# A minibinder against the NADH dehydrogenase 24 kDa subunit

The surface we're looking at combined exposed helices with neighbouring loops and a stretch of strand, offering a mix of aromatic, aliphatic and polar side chains. It belonged to the 24 kDa subunit of NADH dehydrogenase (ubiquinone) from the Terrabacteria group, and a 91-residue minibinder covered it.

The target sequence: MVEEIVNRHGIAEDKLMPILLDIQNSNDKHYLSEDDLKQVSKLLGIPESRVYSVATFYSFFSLQPRGKYIVQICDNAPCIVNGAYNVIDDFRHILGIDMGQTTSDGLFTLEYSSCLGCCSHAPAARIAGELYGDLDSEKIKSILSDLRRR

The starting binder: GPESKEEQKELEELMDLAMLAIKDLANYSEIMTENLMNKMAKGTLRAMRKIAKSDSEKAKEKFKELKEKMGEVMKKIPFSKEVKEMFEELN

Folding the sequences together gives this model.
């Protein structure tokens, strides 16, 4: 898997970022494992310390396992709030975790995202890669329930 | 007082990583989402701000280079308003 990704991009240091991105995205826990980083270091012929420095510098890389499904919420206030309703508070309540955390069953991670492109349909979130707008508590519960069944 | 050897090593690594990130933005913008590009740019600009605070001649020279290269990227990629403001604050 790591070797296939490296071969697809090419064995060159200037391919490091897109290689790491593909590895993370192909992992069902959406992270870069220690073994992944060691393999990349070996295949590209660059020091492990260099690979770690790059992986820790870019905020969208994770060296720790995340949930099977990633819930991304825009960090812009208009995307979060509709009147008294706060979508972040609702996700935290329903999932029983704070932003940046993963549920104890390993299924869901809550995290912030930059613009989702859906401010006119606030409150919105990207859940498991799919964008949802006009969210309310019942829609959130339904979406999460469907994902739990998979 | 003068920066410790550890602080100098960390600063040099930060300068290198900031330059790498600018090159990645220039080379891979077409395979990244707006979310990723803006995250990369914010991290890069924060690193550049730290570099700008150093009195080291090496850091001053690198900051000029980083600012020039980041400026070129800023012209080509439609970054968020926040990223644009962060760049202008480096002046």
């Amino acid at each position: 898997m790591v070797e296939e990704i490296v071969n697809r991009h090419g064995i060159a240091e200037d391919k490091l970022m897109p290689i790491l991105l593909d590895i993370q995205n192909s992992n069902d826990k959406h992270y870069l494992s220690e073994d992944d980083l060691k393999q990349v270091s070996k295949l590209l012929g660059i020091p492990e310390s260099r690979v770690y420095s790059v992986a820790t510098f870019y905020s969208f890389f994770s060296l720790q396992p995340r949930g099977k499904y990633i819930v991304q919420i825009c960090d812009n206030a208009p995307c979060i709030v509709n009147g008294a309703y706060n979508v972040i508070d609702d996700f935290r309540h329903i999932l029983g975790i704070d932003m940046g955390q993963t549920t104890s069953d390993g299924l869901f991670t809550l995290e912030y995202s930059s613009c989702l492109g859906c401010c006119s349909h606030a409150p919105a979130a990207r859940i498991a890669g799919e964008l949802y707008g006009d969210l309310d508590s019942e829609k959130i519960k339904s979406i999460l329930s469907d994902l739990r069944r998979r | 007082g003068p920066e410790s050897k550890e602080e100098q090593k960390e600063l040099e690594e930060l300068m290198d990583l900031a330059m790498l990130a600018i090159k990645d933005l220039a080379n891979y913008s077409e395979i990244m989402t707006e979310n990723l590009m803006n995250k990369m740019a914010k991290g890069t600009l924060r690193a550049m701000r730290k570099i700008a605070k150093s009195d080291s001649e090496k850091a001053k020279e690198k900051f000029k280079e980083l600012k020039e290269k980041m400026g070129e990227v800023m012209k080509k990629i439609p970054f968020s308003k926040e990223v644009k403001e962060m760049f202008e604050e480096l002046n």

Every structure and outcome here came from prediction, and no affinity was measured.

The binder's first helix lay across target Met17, Ser53, Val54, Phe57 and Tyr58, while its second reached Phe60, Ser113 and Ser114. A script made replacements in the binder, always building on the current lead, initially the starting design.

## p.Leu17Ile/p.Asp24Pro

Against the target, p.Leu17Ile/p.Asp24Pro was predicted to perform far worse than the current lead. Binder residue 17 traded target Val54 for Tyr58, while residue 24 lost its hydrogen bond to Tyr58. Proline may also have distorted the first helix, but we couldn't separate the two effects.

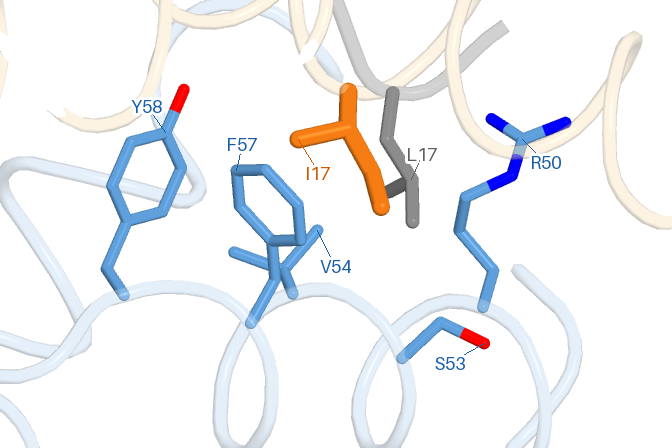
Here is p.Leu17Ile near target Ser53, Val54, Phe57 and Tyr58, with the old side chain gray, the new one orange and target residues blue. Only one of the repeated predictions is pictured each time, with dashes for its possible hydrogen bonds; the text goes by what most predictions agree on, which may be fewer bonds.

## p.Gln8Arg

In the model, p.Gln8Arg left the complex about as stable as before. Neither side chain, early in the first helix, made steady contact with the target, so the added charge presumably had no partner. The current lead stayed.

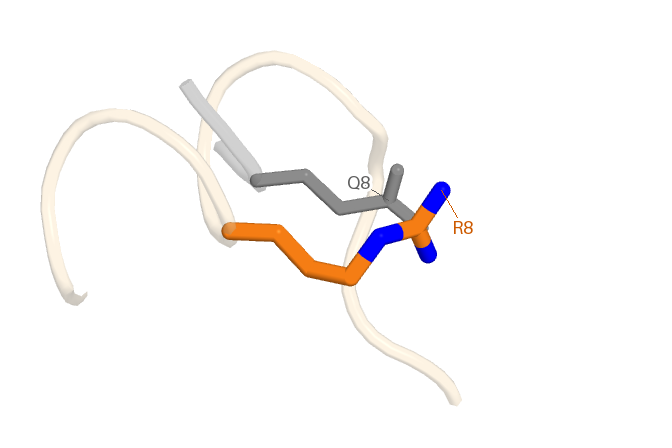
This is p.Gln8Arg, with no target residue near enough to draw.

## p.Glu13Thr/p.Asn38Leu

Predicted affinity fell sharply following p.Glu13Thr/p.Asn38Leu. Binder Glu13 had hydrogen-bonded to target Ser53, and Asn38, in the second helix, had grazed target Ser114. The candidate couldn't be placed reliably, so we had no new contacts to tell us which replacement mattered.

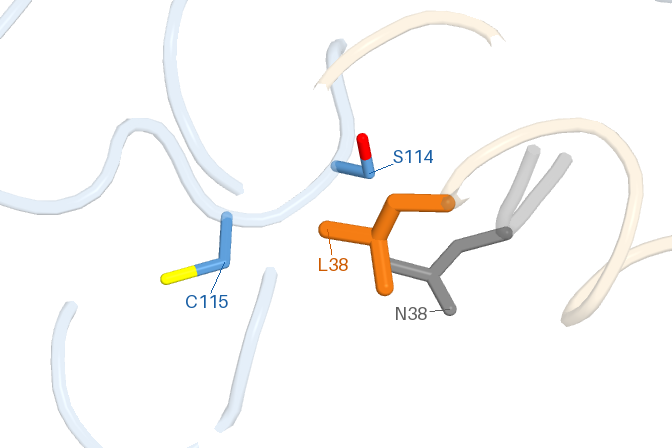
We see p.Asn38Leu beside target Ser114 and Cys115.

## p.Met40Leu

The replacement p.Met40Leu made predicted binding stronger. Like methionine, leucine rested against target Tyr58 and Phe60, and its less flexible shape may have suited those rings. Binder Ala21 gained a backbone hydrogen bond to Tyr58 and Ile31 reached target Pro18, although contacts with target Val54 and Phe57 were shed. This became the current lead.

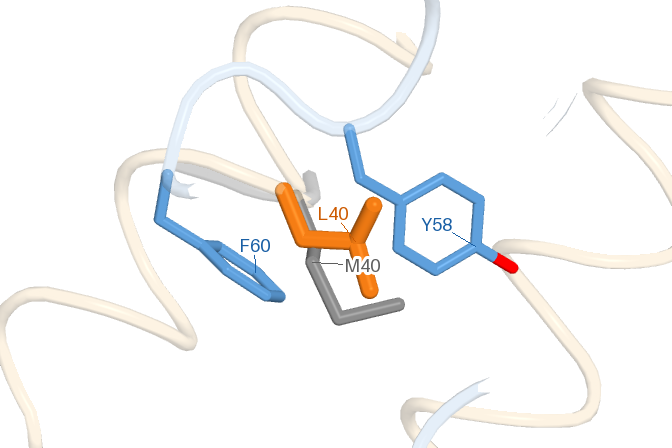
Here p.Met40Leu sits by target Tyr58 and Phe60.

## p.Leu36Val

With p.Leu36Val, modelled recognition of the target roughly equalled the current lead's. The shorter side chain, in the second helix, kept target Phe60 but no longer reached target Leu21, suggesting that this contact was dispensable. Valine wasn't carried forward.

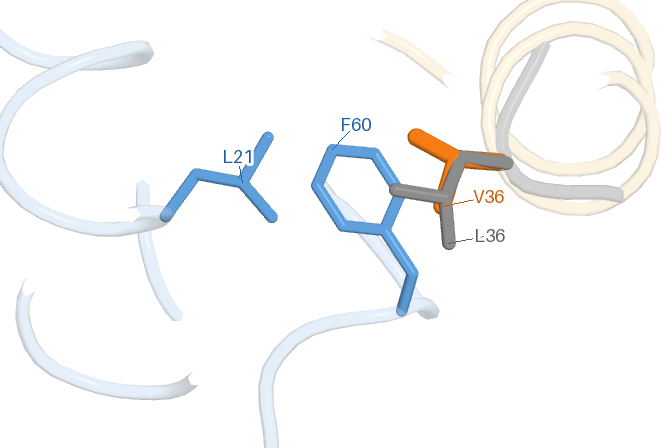
This is p.Leu36Val with target Leu21 and Phe60.

## p.Glu13Asp/p.Lys39Ser

The p.Glu13Asp/p.Lys39Ser candidate was predicted to perform on par with the current lead. Binder Asp13 lost the hydrogen bond to target Ser53. Binder Ser39 gave up lysine's contacts with target Phe60 and the Tyr112 backbone, but hydrogen-bonded to Ser59 and, through its own backbone, Ser114. Gains perhaps offset losses, and neither replacement was kept.

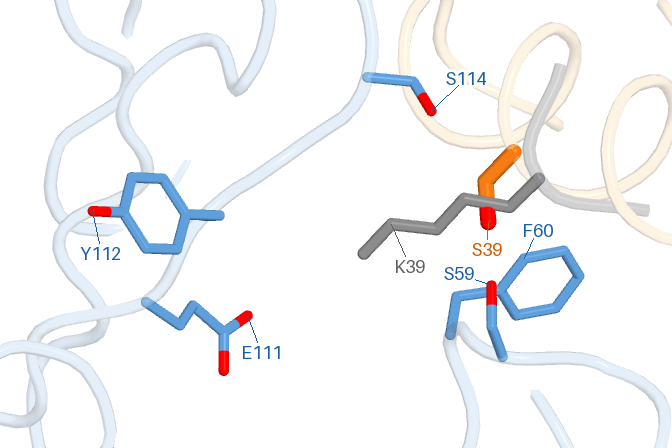
We see p.Lys39Ser among target Ser59, Phe60, Tyr112 and Ser114.

## p.Ala21Trp

Introducing p.Ala21Trp greatly destabilized the modelled complex. Binder Ala21 had sat directly against target Tyr58, its backbone hydrogen-bonding to that residue. No dependable binding arrangement emerged with tryptophan, probably because its double ring couldn't fit so tight a space.

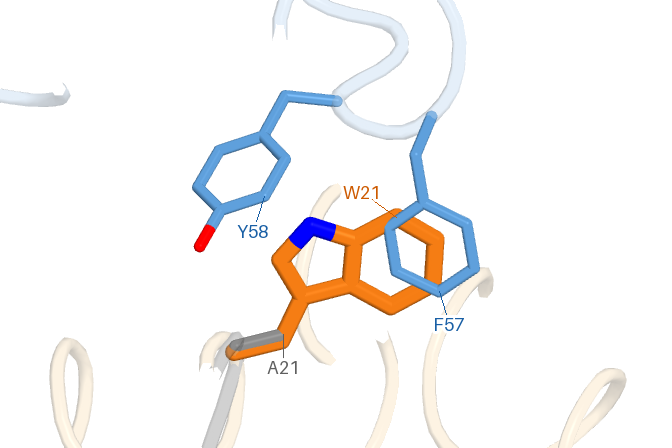
Here is p.Ala21Trp, overlaid on the earlier design's pose, by target Phe57 and Tyr58.

## p.Ala18Leu/p.Lys39Glu

Following p.Ala18Leu/p.Lys39Glu, expected affinity dropped steeply. Binder Ala18 had only brushed target Phe57, while Lys39 had contacted target Phe60 and the Tyr112 backbone. The candidate's placement was uncertain. Added bulk, or a reversed charge near the target's acidic residues, could have been responsible.

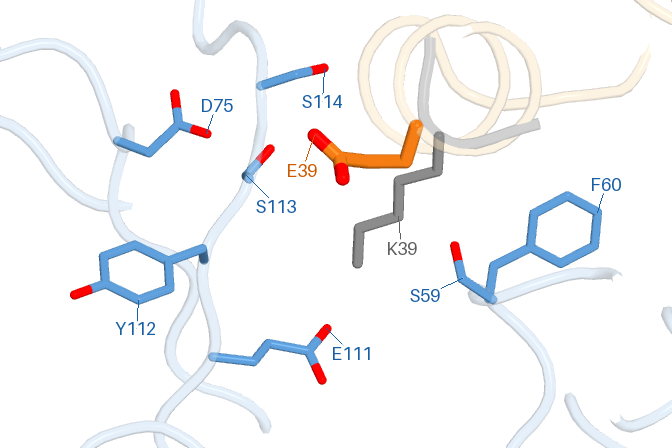
This is p.Lys39Glu, overlaid on the earlier design's pose, near target Phe60, Asp75, Glu111 and Tyr112.

## p.Ala18Ile

On its own, p.Ala18Ile made computed binding much weaker. Isoleucine still only skimmed target Phe57, but binder Ala21 lost its backbone hydrogen bond to target Tyr58, and binder Met32 left target Phe60. The local contact explained little; perhaps extra bulk shifted the first helix, as it might have with leucine.

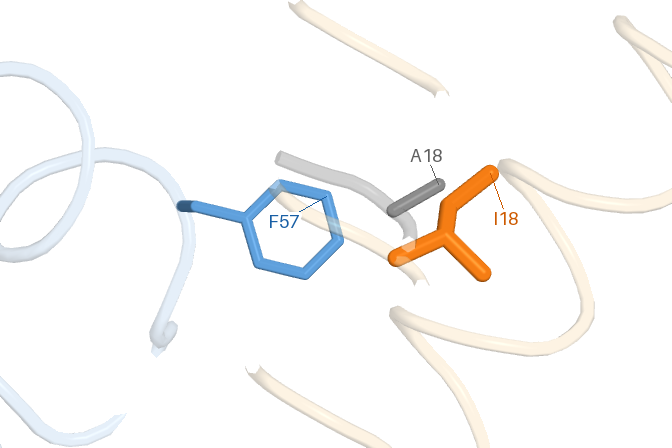
We see p.Ala18Ile next to target Phe57.

## p.Leu36Pro/p.Leu40Gln

In the p.Leu36Pro/p.Leu40Gln candidate, predicted recognition was far poorer than in the current lead. Both binder leucines had touched target Phe60, and without them no trustworthy placement appeared. Proline could have disrupted the second helix, or glutamine could have been too polar between target Tyr58 and Phe60.

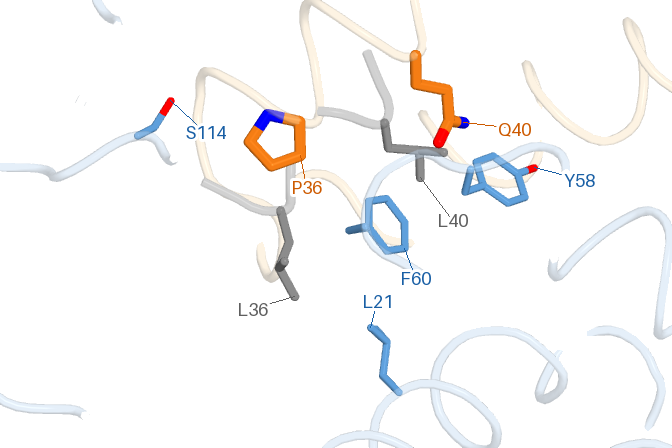
Here is p.Leu36Pro/p.Leu40Gln with target Leu21, Tyr58, Phe60 and Ser114.

## p.Asp24Gly/p.Met32Leu

The p.Asp24Gly/p.Met32Leu candidate performed far below the current lead in the prediction. Binder Asp24 had hydrogen-bonded to target Tyr58, and Met32, in a loop, had touched target Met17 and Phe60. The new complex was too uncertain to read. Glycine removed the hydrogen-bonding side chain, although leucine may have contributed too.

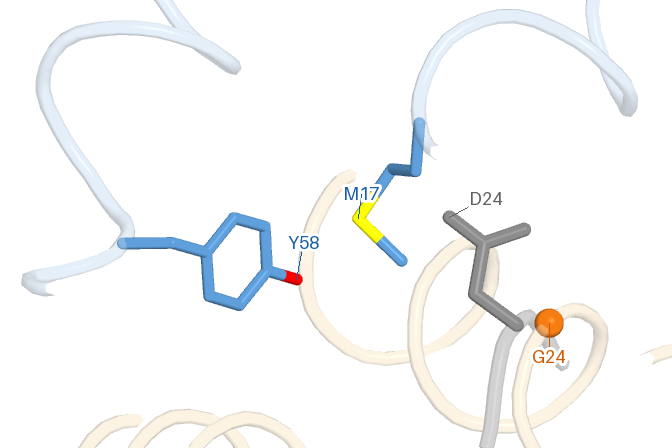
This is p.Asp24Gly near target Met17 and Tyr58.

## p.Met32Ile/p.Leu36Tyr

The pair p.Met32Ile/p.Leu36Tyr destabilized the predicted complex. Binder Ile32 kept target Met17 but lost Phe60, while Tyr36 retained target Leu21 and Phe60. Binder Ala21's hydrogen bond and Ile31's contact with target Pro18 disappeared, so either new shape may have nudged the first helix away. We kept the current lead.

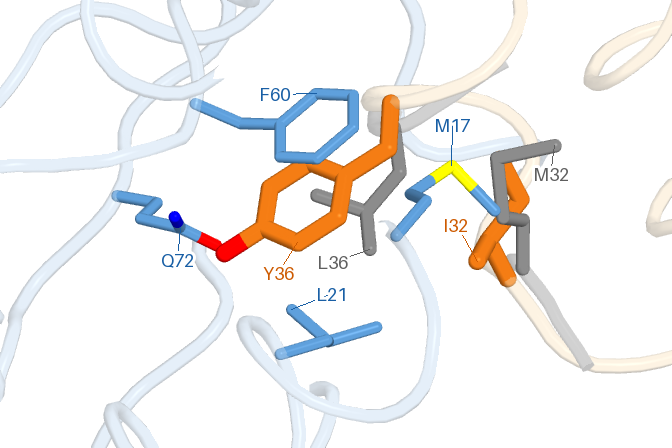
We see p.Met32Ile/p.Leu36Tyr among target Met17, Leu21, Phe60 and Gln72.

## p.Asp24Glu

Computed affinity decreased dramatically after p.Asp24Glu. Binder Asp24 had nestled against target Met17 and hydrogen-bonded to Tyr58; glutamate gave no convincing placement. Notice that the charge was unchanged. Together with the proline and glycine candidates, this suggested a need for aspartate's particular reach.

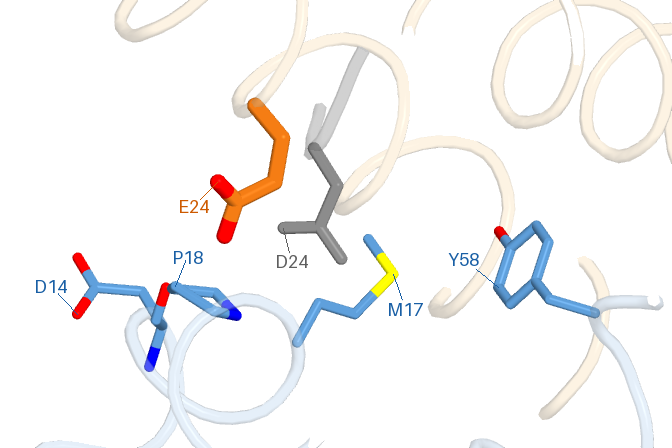
Here is p.Asp24Glu by target Asp14, Met17, Pro18 and Tyr58.

## p.Asn35Asp/p.Leu36Gln

Together, p.Asn35Asp/p.Leu36Gln strengthened predicted binding. Binder Asp35 exchanged a hydrogen bond to target Ser113 for bonds to Gln72 and Ser114, keeping the one to the Ser114 backbone. Binder Gln36 still touched target Phe60, and Ile31 took over target Leu21. A carboxylate plausibly suited these hydrogen-bond donors, though neither replacement was tested alone. Both entered the current lead.

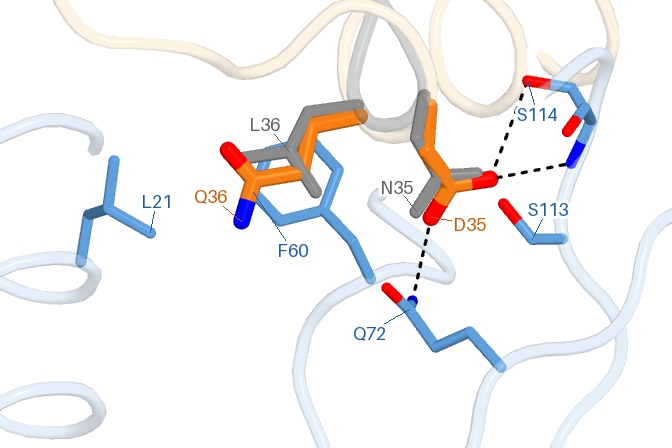
This is p.Asn35Asp/p.Leu36Gln with target Leu21, Phe60, Gln72, Ser113 and Ser114.

## p.Ala47Val

With p.Ala47Val, predicted recognition essentially matched the current lead's. Both side chains, in the second helix, leaned on target Phe57. There seemed to be room for valine but little benefit, so alanine stayed.

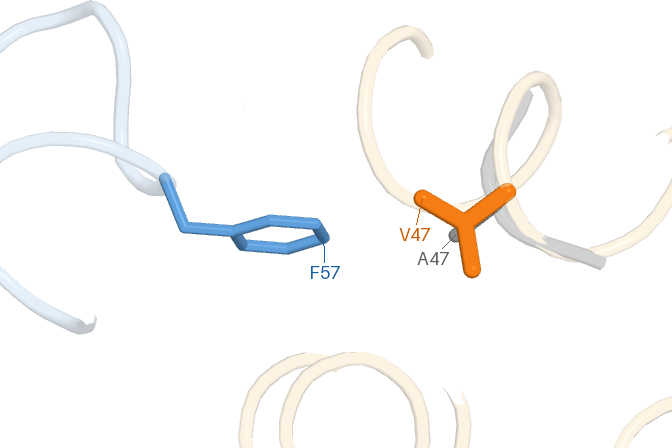
We see p.Ala47Val against target Phe57.

## The p.Asn35Asp/p.Leu36Gln/p.Met40Leu design

The best design carried these three replacements and was predicted to bind far better than the start, with a confidently modelled interface.

Its sequence: GPESKEEQKELEELMDLAMLAIKDLANYSEIMTEDQMNKLAKGTLRAMRKIAKSDSEKAKEKFKELKEKMGEVMKKIPFSKEVKEMFEELN

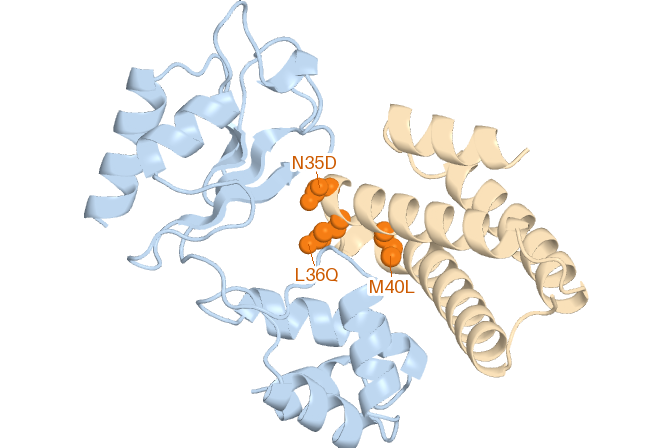
Here is the whole final complex, target pale blue and binder pale orange, with side chains differing from the start as orange spheres.

So what did this target want? The predictions favored close packing around its Phe57, Tyr58 and Phe60, supplied by binder Leu17, a small Ala21 and Leu40, which outdid methionine. They favored aspartate at binder position 24, hydrogen-bonding to target Tyr58, while binder Tyr28, Ile31 and Met32 covered the target's Met17, Pro18 and Leu21 patch.

At the polar edge, they favored binder Asp35 facing target Gln72 and Ser114, paired with Gln36. Binder positions 8 and 47 tolerated the replacements tried, and position 36 accepted valine.

The predictions argued against bulk at binder positions 18 and 21, and against even lengthening Asp24. Helical prolines and glutamate at binder position 39 also looked best avoided, although each appeared only alongside another replacement.